# Mutating a nanobody against a Caenorhabditis SCP domain-containing protein

The target is an SCP domain-containing protein from Caenorhabditis, possibly just one domain of it: MYFGIALLLSVFQLVVHAQFRANTQQFIVDIHNTFRSKVAKGTYVAQGITKPAGSNILKMKWDSTLAASAQAYVNTCPSVHSNTPGVGESIYTRGTTLPIAGLDVYGGAAAVAWEQEFQRFGWASNIFTMANAYPTDTTTAHATQMAWATTGLVGCGVKNCGPDPQQPIYNRAMVVCHYKSLGNILNQQIYKSGATCSECPAGTSCEAATGLCA

The starting binder is a nanobody (VHH): EVQLLESGGGEVQPGGSLRLSCAASGFTFSNYLMSWYRQAPGKQREWVSYITSEGLSNYAESVKGRFTISRDNAKNTLYLQMSSLRAEDTAVYYCAKMGFGGVPDDDPEGKEVWGQGTLVTVKP

Co-folded model of the target and the binder:
């Protein structure tokens, strides 16, 4: 019988506390679920198109493990995605010539900006394709992750990343959100069209007030 | 042209109440996240509160439970109801239309825009 030294059984988890305060964590979740509820109920309109009701849309919850991973990544002030396996990832940057004082504001700002991609660029197809992601200046890929029916968990982090290296007059705030189960799977449905809650996943039931599977 | 005009500032005793208004024009008000900021003399401008087009709101910790943000989308007006006012609430209060982000934030439709501000003075 080989014992690893018993001290190796204490898995030291890197704990990175989310920098968003609890009321901001709830606000981020509430933005996601207000949007997802509109889609589930068939009342979401983008560029004059009413999206069909959703049959399988999970209610999102905040996940502290995802928030810790998002905070660890945003602390690096990244210019690229982390490529964390099995995790959806959205990155938001806000540049301002003013000093950055306080970070909680950027949680709501990021979530609203991501959802607004459907308003700005449209939402014609319920199938995720490369056209959602590219070109990057017209991406809807953050909005499709927000709408992704089988994604039930979100956690976000925020960082004052200081002056932009290429345009130093801009101070950067960055937000990273991590999602699970990951969305934005190429050629998959974003959500199932159908009567609200009619195909809630096993282990969930319809929350009548929102039309979300919880 | 986007315009934001704050009003309702004034002098008030500690523990008092005041209601700020912001009249908005030149954009589709109901499409935007709207916010209040404030700047005390000699200090950095700080965020106070924002409200989504759907009425979801969030607050800086220093004002939570004392301030209430609201909006009337039919009248293109943003409000801040302030109560239990303290000397540290003395500042110029600014209305803002929030931008969509970026470096720079230069999306013509989504640019952040500020009002001229209204002064709130809480006696010590």

Numbering is sequential along each chain and follows no antibody scheme. The nanobody's CDR2 lies against a helical surface, where target residues F27, I31 and V105 form a hydrophobic patch with polar neighbours such as N23, T24 and K38. CDR1 meets the target's A109 and V112. CDR3 reaches from the target's helical A113, Q116 and R120 to its strand at T93 to G95 and the loop carrying D164 and Y170.

Every structure and outcome here is predicted, and none comes from a binding measurement.

## E54V

Problem: In CDR2, E54 rests against the target's T34 and forms a salt bridge with its K38, but also lies near the negative charge of its E115. How does an uncharged valine fare?

Solution: The mutant scores far below the starting design, which remains the running best. No reliable pose emerges, so the valine's contacts are unknown. Losing the salt bridge is a plausible cause.

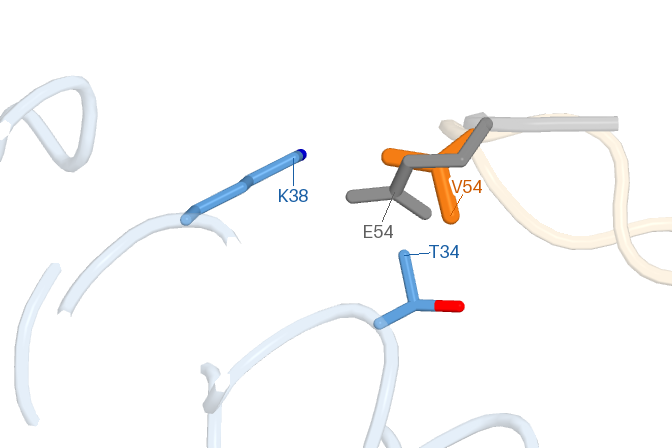
E54V is laid onto the earlier design's pose, with the old side chain gray, the new one orange and target residues T34 and K38 blue. Here and below, any dashes link polar atoms that lie close in one sampled model; the text counts only contacts that most of the models share.

## F100D

Problem: The ring of F100, in CDR3, lies against the target's A113, Q116 and R120. What happens with aspartate, which could pair with an arginine?

Solution: F100D scores below the running best. The pose shifts, and D100 only grazes the target's Y92 and R94. The binder's L33 leaves target V112, and its G102 loses both backbone hydrogen bonds to the target strand. The ring probably helps position the whole loop.

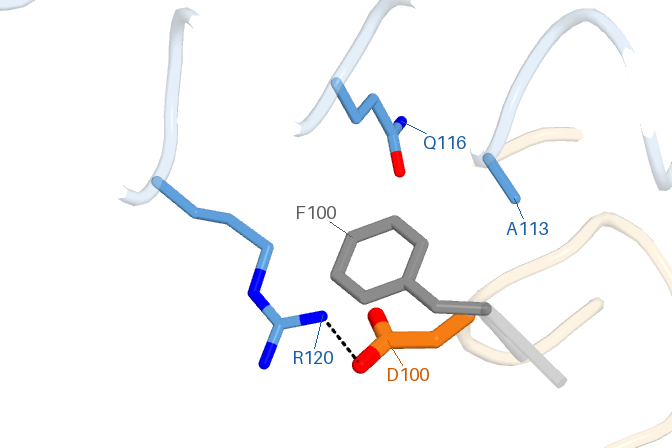
F100D is shown with target residues A113, Q116 and R120.

## D107T

Problem: D107 in CDR3 forms a salt bridge with the target's R120. What does a neutral, polar threonine do here?

Solution: It scores far below the running best. T107 finds no stable partner, and the binder's G102 again loses its bonds to the strand, although its G110 gains a backbone bond to target R94. The charge pair seems to steady this arrangement of CDR3.

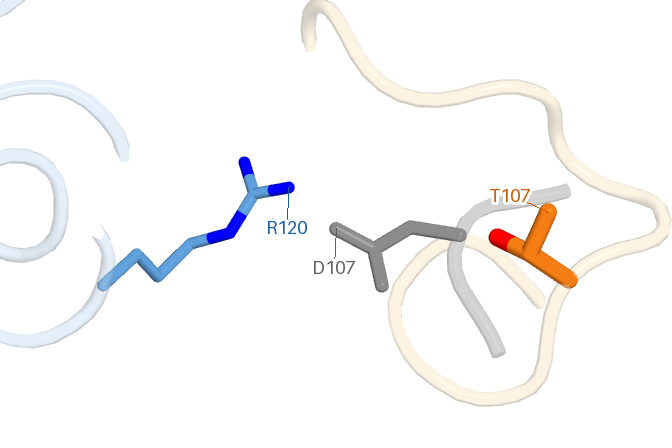
D107T is shown with target residue R120.

## E54D

Problem: Aspartate keeps the charge of the binder's E54 on a side chain one carbon shorter. How does that suit a position touching the target's T34 and K38, close to its E115?

Solution: E54D scores above the starting design and becomes the running best. D54 keeps the T34 contact and the K38 salt bridge, and in this model it is no longer close to E115. Elsewhere, the binder's E112 settles against target R94. The shorter side chain may hold the charge pair with less flexibility to give up.

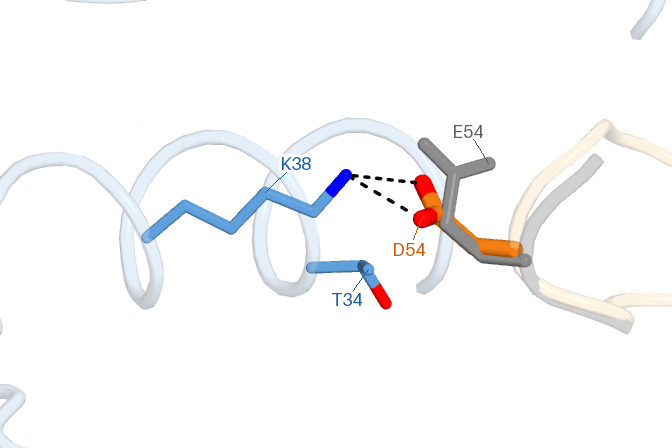
E54D is shown with target residues T34 and K38.

## D54N

Problem: The binder's D54 now touches target T34 and pairs with target K38. What follows from asparagine, nearly the same shape but uncharged?

Solution: The result is a score far below the running best. N54 hydrogen-bonds to the target's K38 and E115, but the salt bridge is gone, and a few other contacts rearrange. Together with the valine mutant, this suggests that negative charge is what matters here.

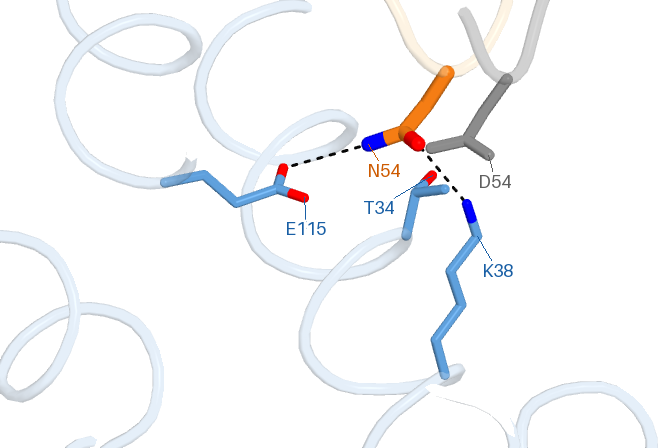
D54N is shown with target residues T34, K38 and E115.

## F100I

Problem: The binder's F100 covers the target's A113, Q116 and R120. How does isoleucine, also hydrophobic but smaller and branched, compare?

Solution: Isoleucine scores far below the running best. It reaches A113 and R120 but misses Q116, and the binder's L33 and Y50 lose packing against target V112 and G108, respectively. As aspartate also falls short, this stretch of helix probably favors a broad, flat ring.

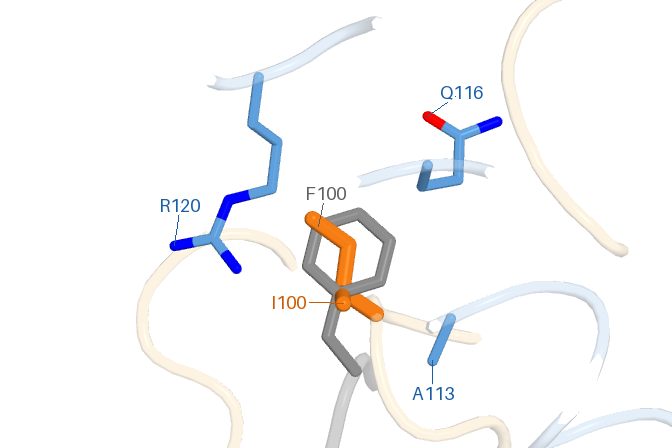
F100I is shown with target residues A113, Q116 and R120.

## L33I

Problem: L33 in CDR1 sits against the target's A109 and V112. Isoleucine has the same atoms but branches nearer the backbone. Does that matter?

Solution: This mutant scores far below the running best. I33 keeps the V112 contact and loses A109. Leucine's forked tip likely fills the space over the small alanine in a way its isomer cannot.

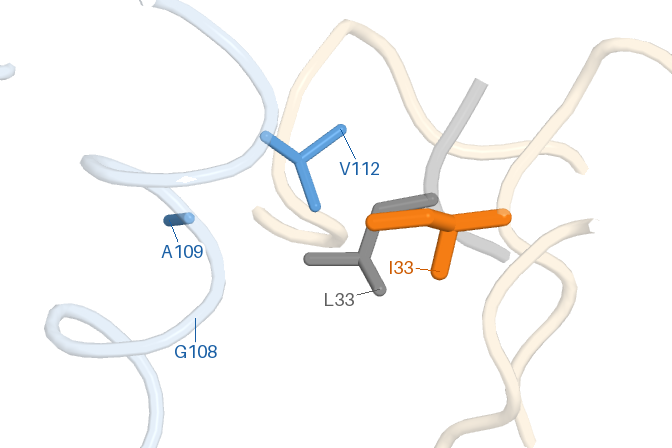
L33I is shown with target residues G108, A109 and V112.

## N31H

Problem: N31 in CDR1 only brushes the target's Q116. What does a larger histidine change?

Solution: N31H scores about level with the running best and is not kept. H31 makes the same glancing contact, which suggests a position at the rim of the interface.

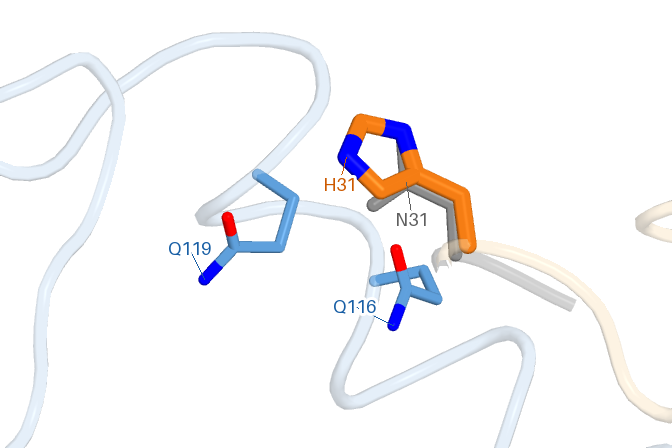
N31H is shown with target residues Q116 and Q119.

## N58L

Problem: N58 in CDR2 hydrogen-bonds to the target's N23 and T24 and touches its F27. How does leucine, similar in size but nonpolar, fare?

Solution: Leucine scores above the running best, which is now E54D+N58L. L58 packs against all three target residues without those hydrogen bonds. Burying a hydrophobic group beside F27 probably outweighs polar bonds that must compete with water.

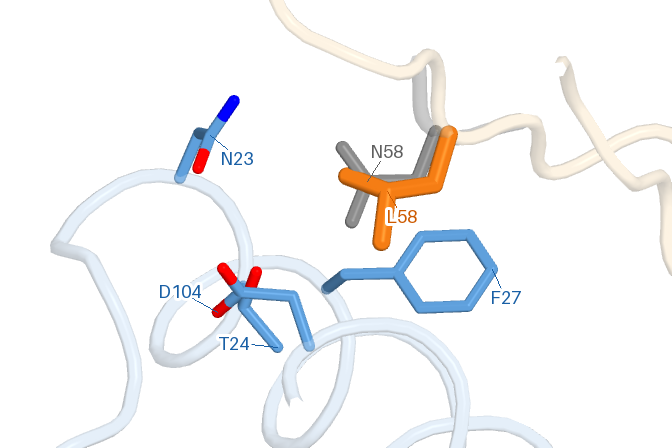
N58L is shown with target residues N23, T24, F27 and D104.

## D105H

Problem: In the running best, D105 of CDR3 forms a salt bridge with the target's R94. What happens when histidine takes its place?

Solution: The mutant scores above the running best, and E54D+N58L+D105H is carried forward. H105 nestles among the target's G95, D164, Q167 and Y170. It hydrogen-bonds to D164 and the G95 backbone, while its own backbone bonds to Q167. In exchange, the binder's G102 gives up its bond to G95, and its V103 leaves D164 and Y170. A ring that can both pack and hydrogen-bond appears to suit this partly polar corner.

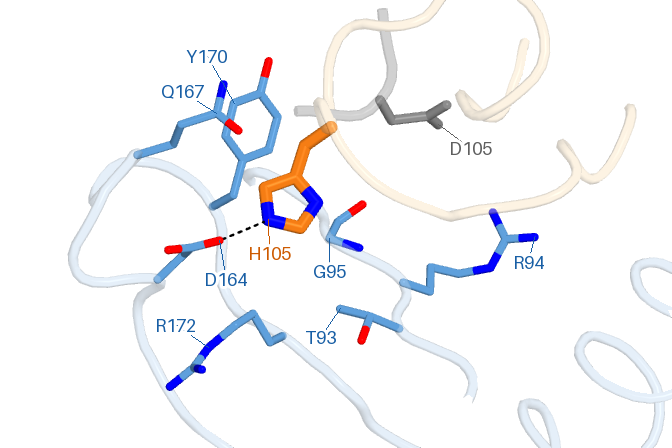
D105H is shown with target residues including R94, G95, D164, Q167 and Y170.

## L58N

Problem: The binder's L58 lies against the target's N23, T24 and F27. With H105 now in the binder, what does restoring asparagine do?

Solution: The reversal scores far below the running best. N58 regains its hydrogen bonds, and CDR3 recovers some earlier contacts, but H105 loses its bonds to target G95 and D164. This supports a preference for leucine and hints that CDR2 packing affects how CDR3 sits.

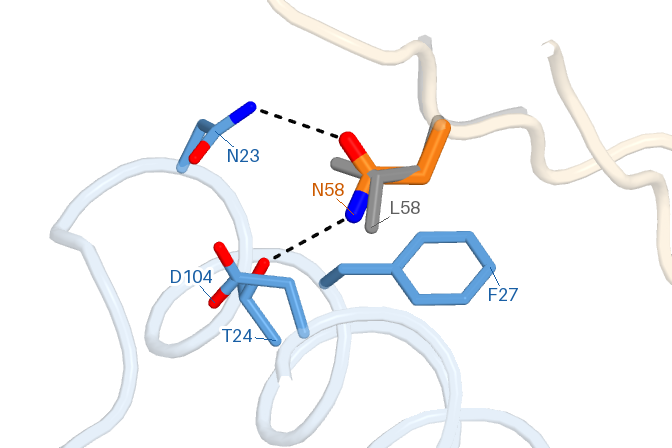
L58N is shown with target residues N23, T24, F27 and D104.

## N31R

Problem: The binder's N31 is just within reach of target Q116. How does a long, positively charged arginine do there?

Solution: It scores about the same as the running best, so N31 stays. R31 comes near the like charge of target R120 without evident cost, perhaps because a rim position leaves it well exposed to water.

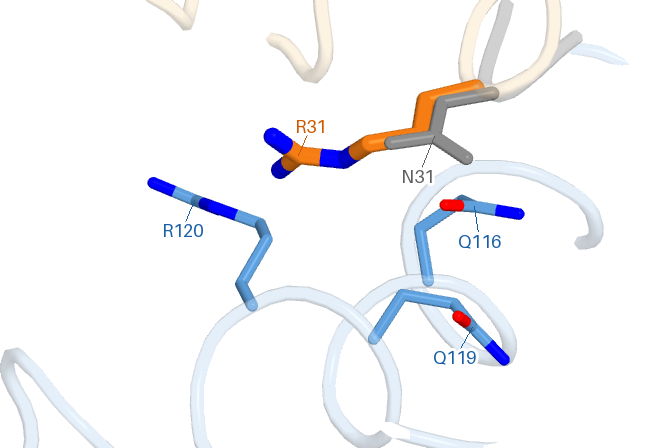
N31R is shown with target residues Q116, Q119 and R120.

## Y50F

Problem: Y50 in CDR2 packs against the target's F27, V105 and G108 and hydrogen-bonds to the backbone of the last two. What is the effect of removing just its hydroxyl?

Solution: Y50F scores far below the running best. The ring keeps all three packing partners, but the hydrogen bonds vanish, and the binder's H105 loses several contacts too. The hydroxyl likely fixes the ring in place and satisfies backbone groups that binding shields from water.

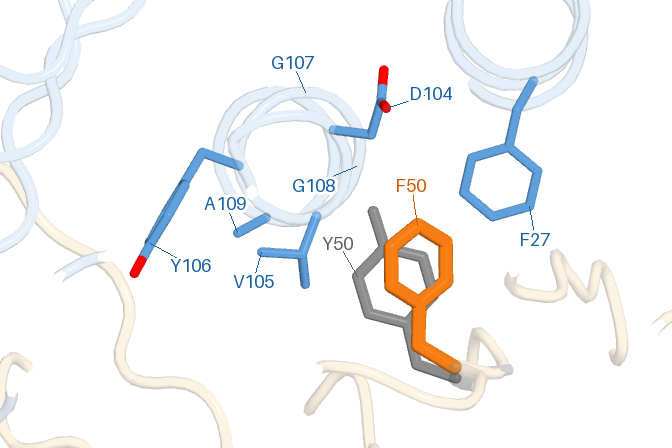
Y50F is shown with target residues F27 and D104 through A109.

## G102Y

Problem: G102 in CDR3 makes a backbone-to-backbone hydrogen bond with the target's T93. What comes of adding a tyrosine side chain?

Solution: Tyrosine scores below the running best. It lies against the target's T93, G95 and R172 and hydrogen-bonds to its D164, while the binder's H105 loses its bonds to G95 and D164. The two rings appear to compete for the same partners.

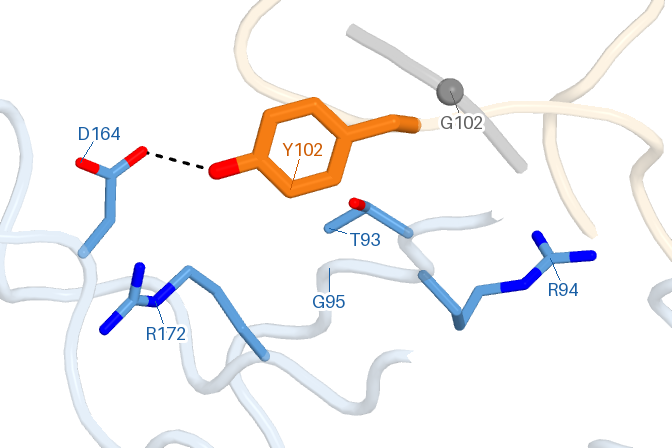
G102Y is shown with target residues T93, R94, G95, D164 and R172.

## L58K

Problem: The binder's L58 covers the target's N23, T24 and F27, with the acidic D30 farther along that helix. How does lysine compare?

Solution: L58K scores below the running best. The nanobody adopts a different pose, in which K58 touches D30 without forming a salt bridge. Like asparagine, lysine is probably too polar for the spot beside F27.

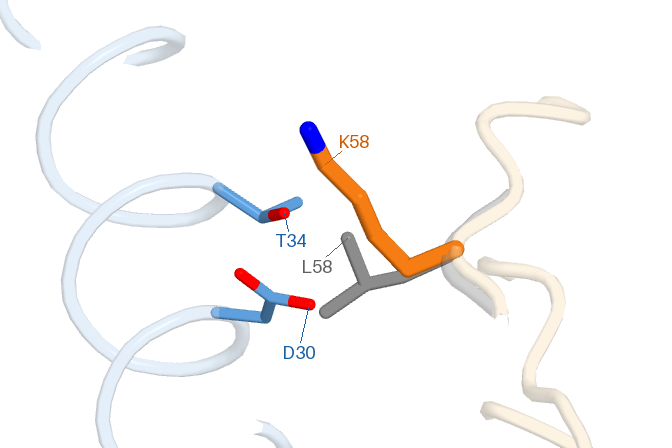
L58K is shown with target residues D30 and T34, with the old binder laid onto the new pose.

## The final design: E54D+N58L+D105H

The best design overall scores far above the start, and its interface is predicted with confidence: EVQLLESGGGEVQPGGSLRLSCAASGFTFSNYLMSWYRQAPGKQREWVSYITSDGLSLYAESVKGRFTISRDNAKNTLYLQMSSLRAEDTAVYYCAKMGFGGVPHDDPEGKEVWGQGTLVTVKP

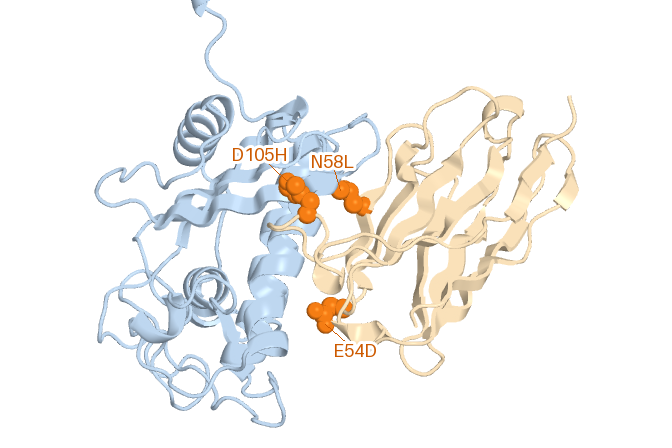
The final complex has the target in pale blue and the binder in pale orange, with the side chains of E54D+N58L+D105H as orange spheres.

## What this target wants from a binder

On the target's helices, the predictions favor closely fitted hydrophobic side chains: leucine at binder position 33 over A109 and V112, leucine at 58 beside F27, and phenylalanine at 100 across A113, Q116 and R120. Binder position 50 calls for tyrosine, with its hydroxyl bonded to the target backbone. The binder's W47 and L56 also cover this surface, but are untested.

At binder position 54, the predictions favor a negative charge facing target K38, with aspartate ahead of glutamate. D54 is again near target E115 in the final model, so escaping that repulsion is a doubtful explanation.

In CDR3, they favor histidine at 105, between the target's G95 and D164, and glycine over tyrosine at 102. Aspartate is preferred to threonine at 107 in the starting design, though its salt bridge is absent from the final model. Position 31 in CDR1 accepts histidine or arginine without benefit.

The predictions argue against neutralizing binder position 54, putting asparagine or lysine at 58, replacing the ring at 100 or crowding H105. Even mutations as conservative as L33I and Y50F carry a large predicted cost.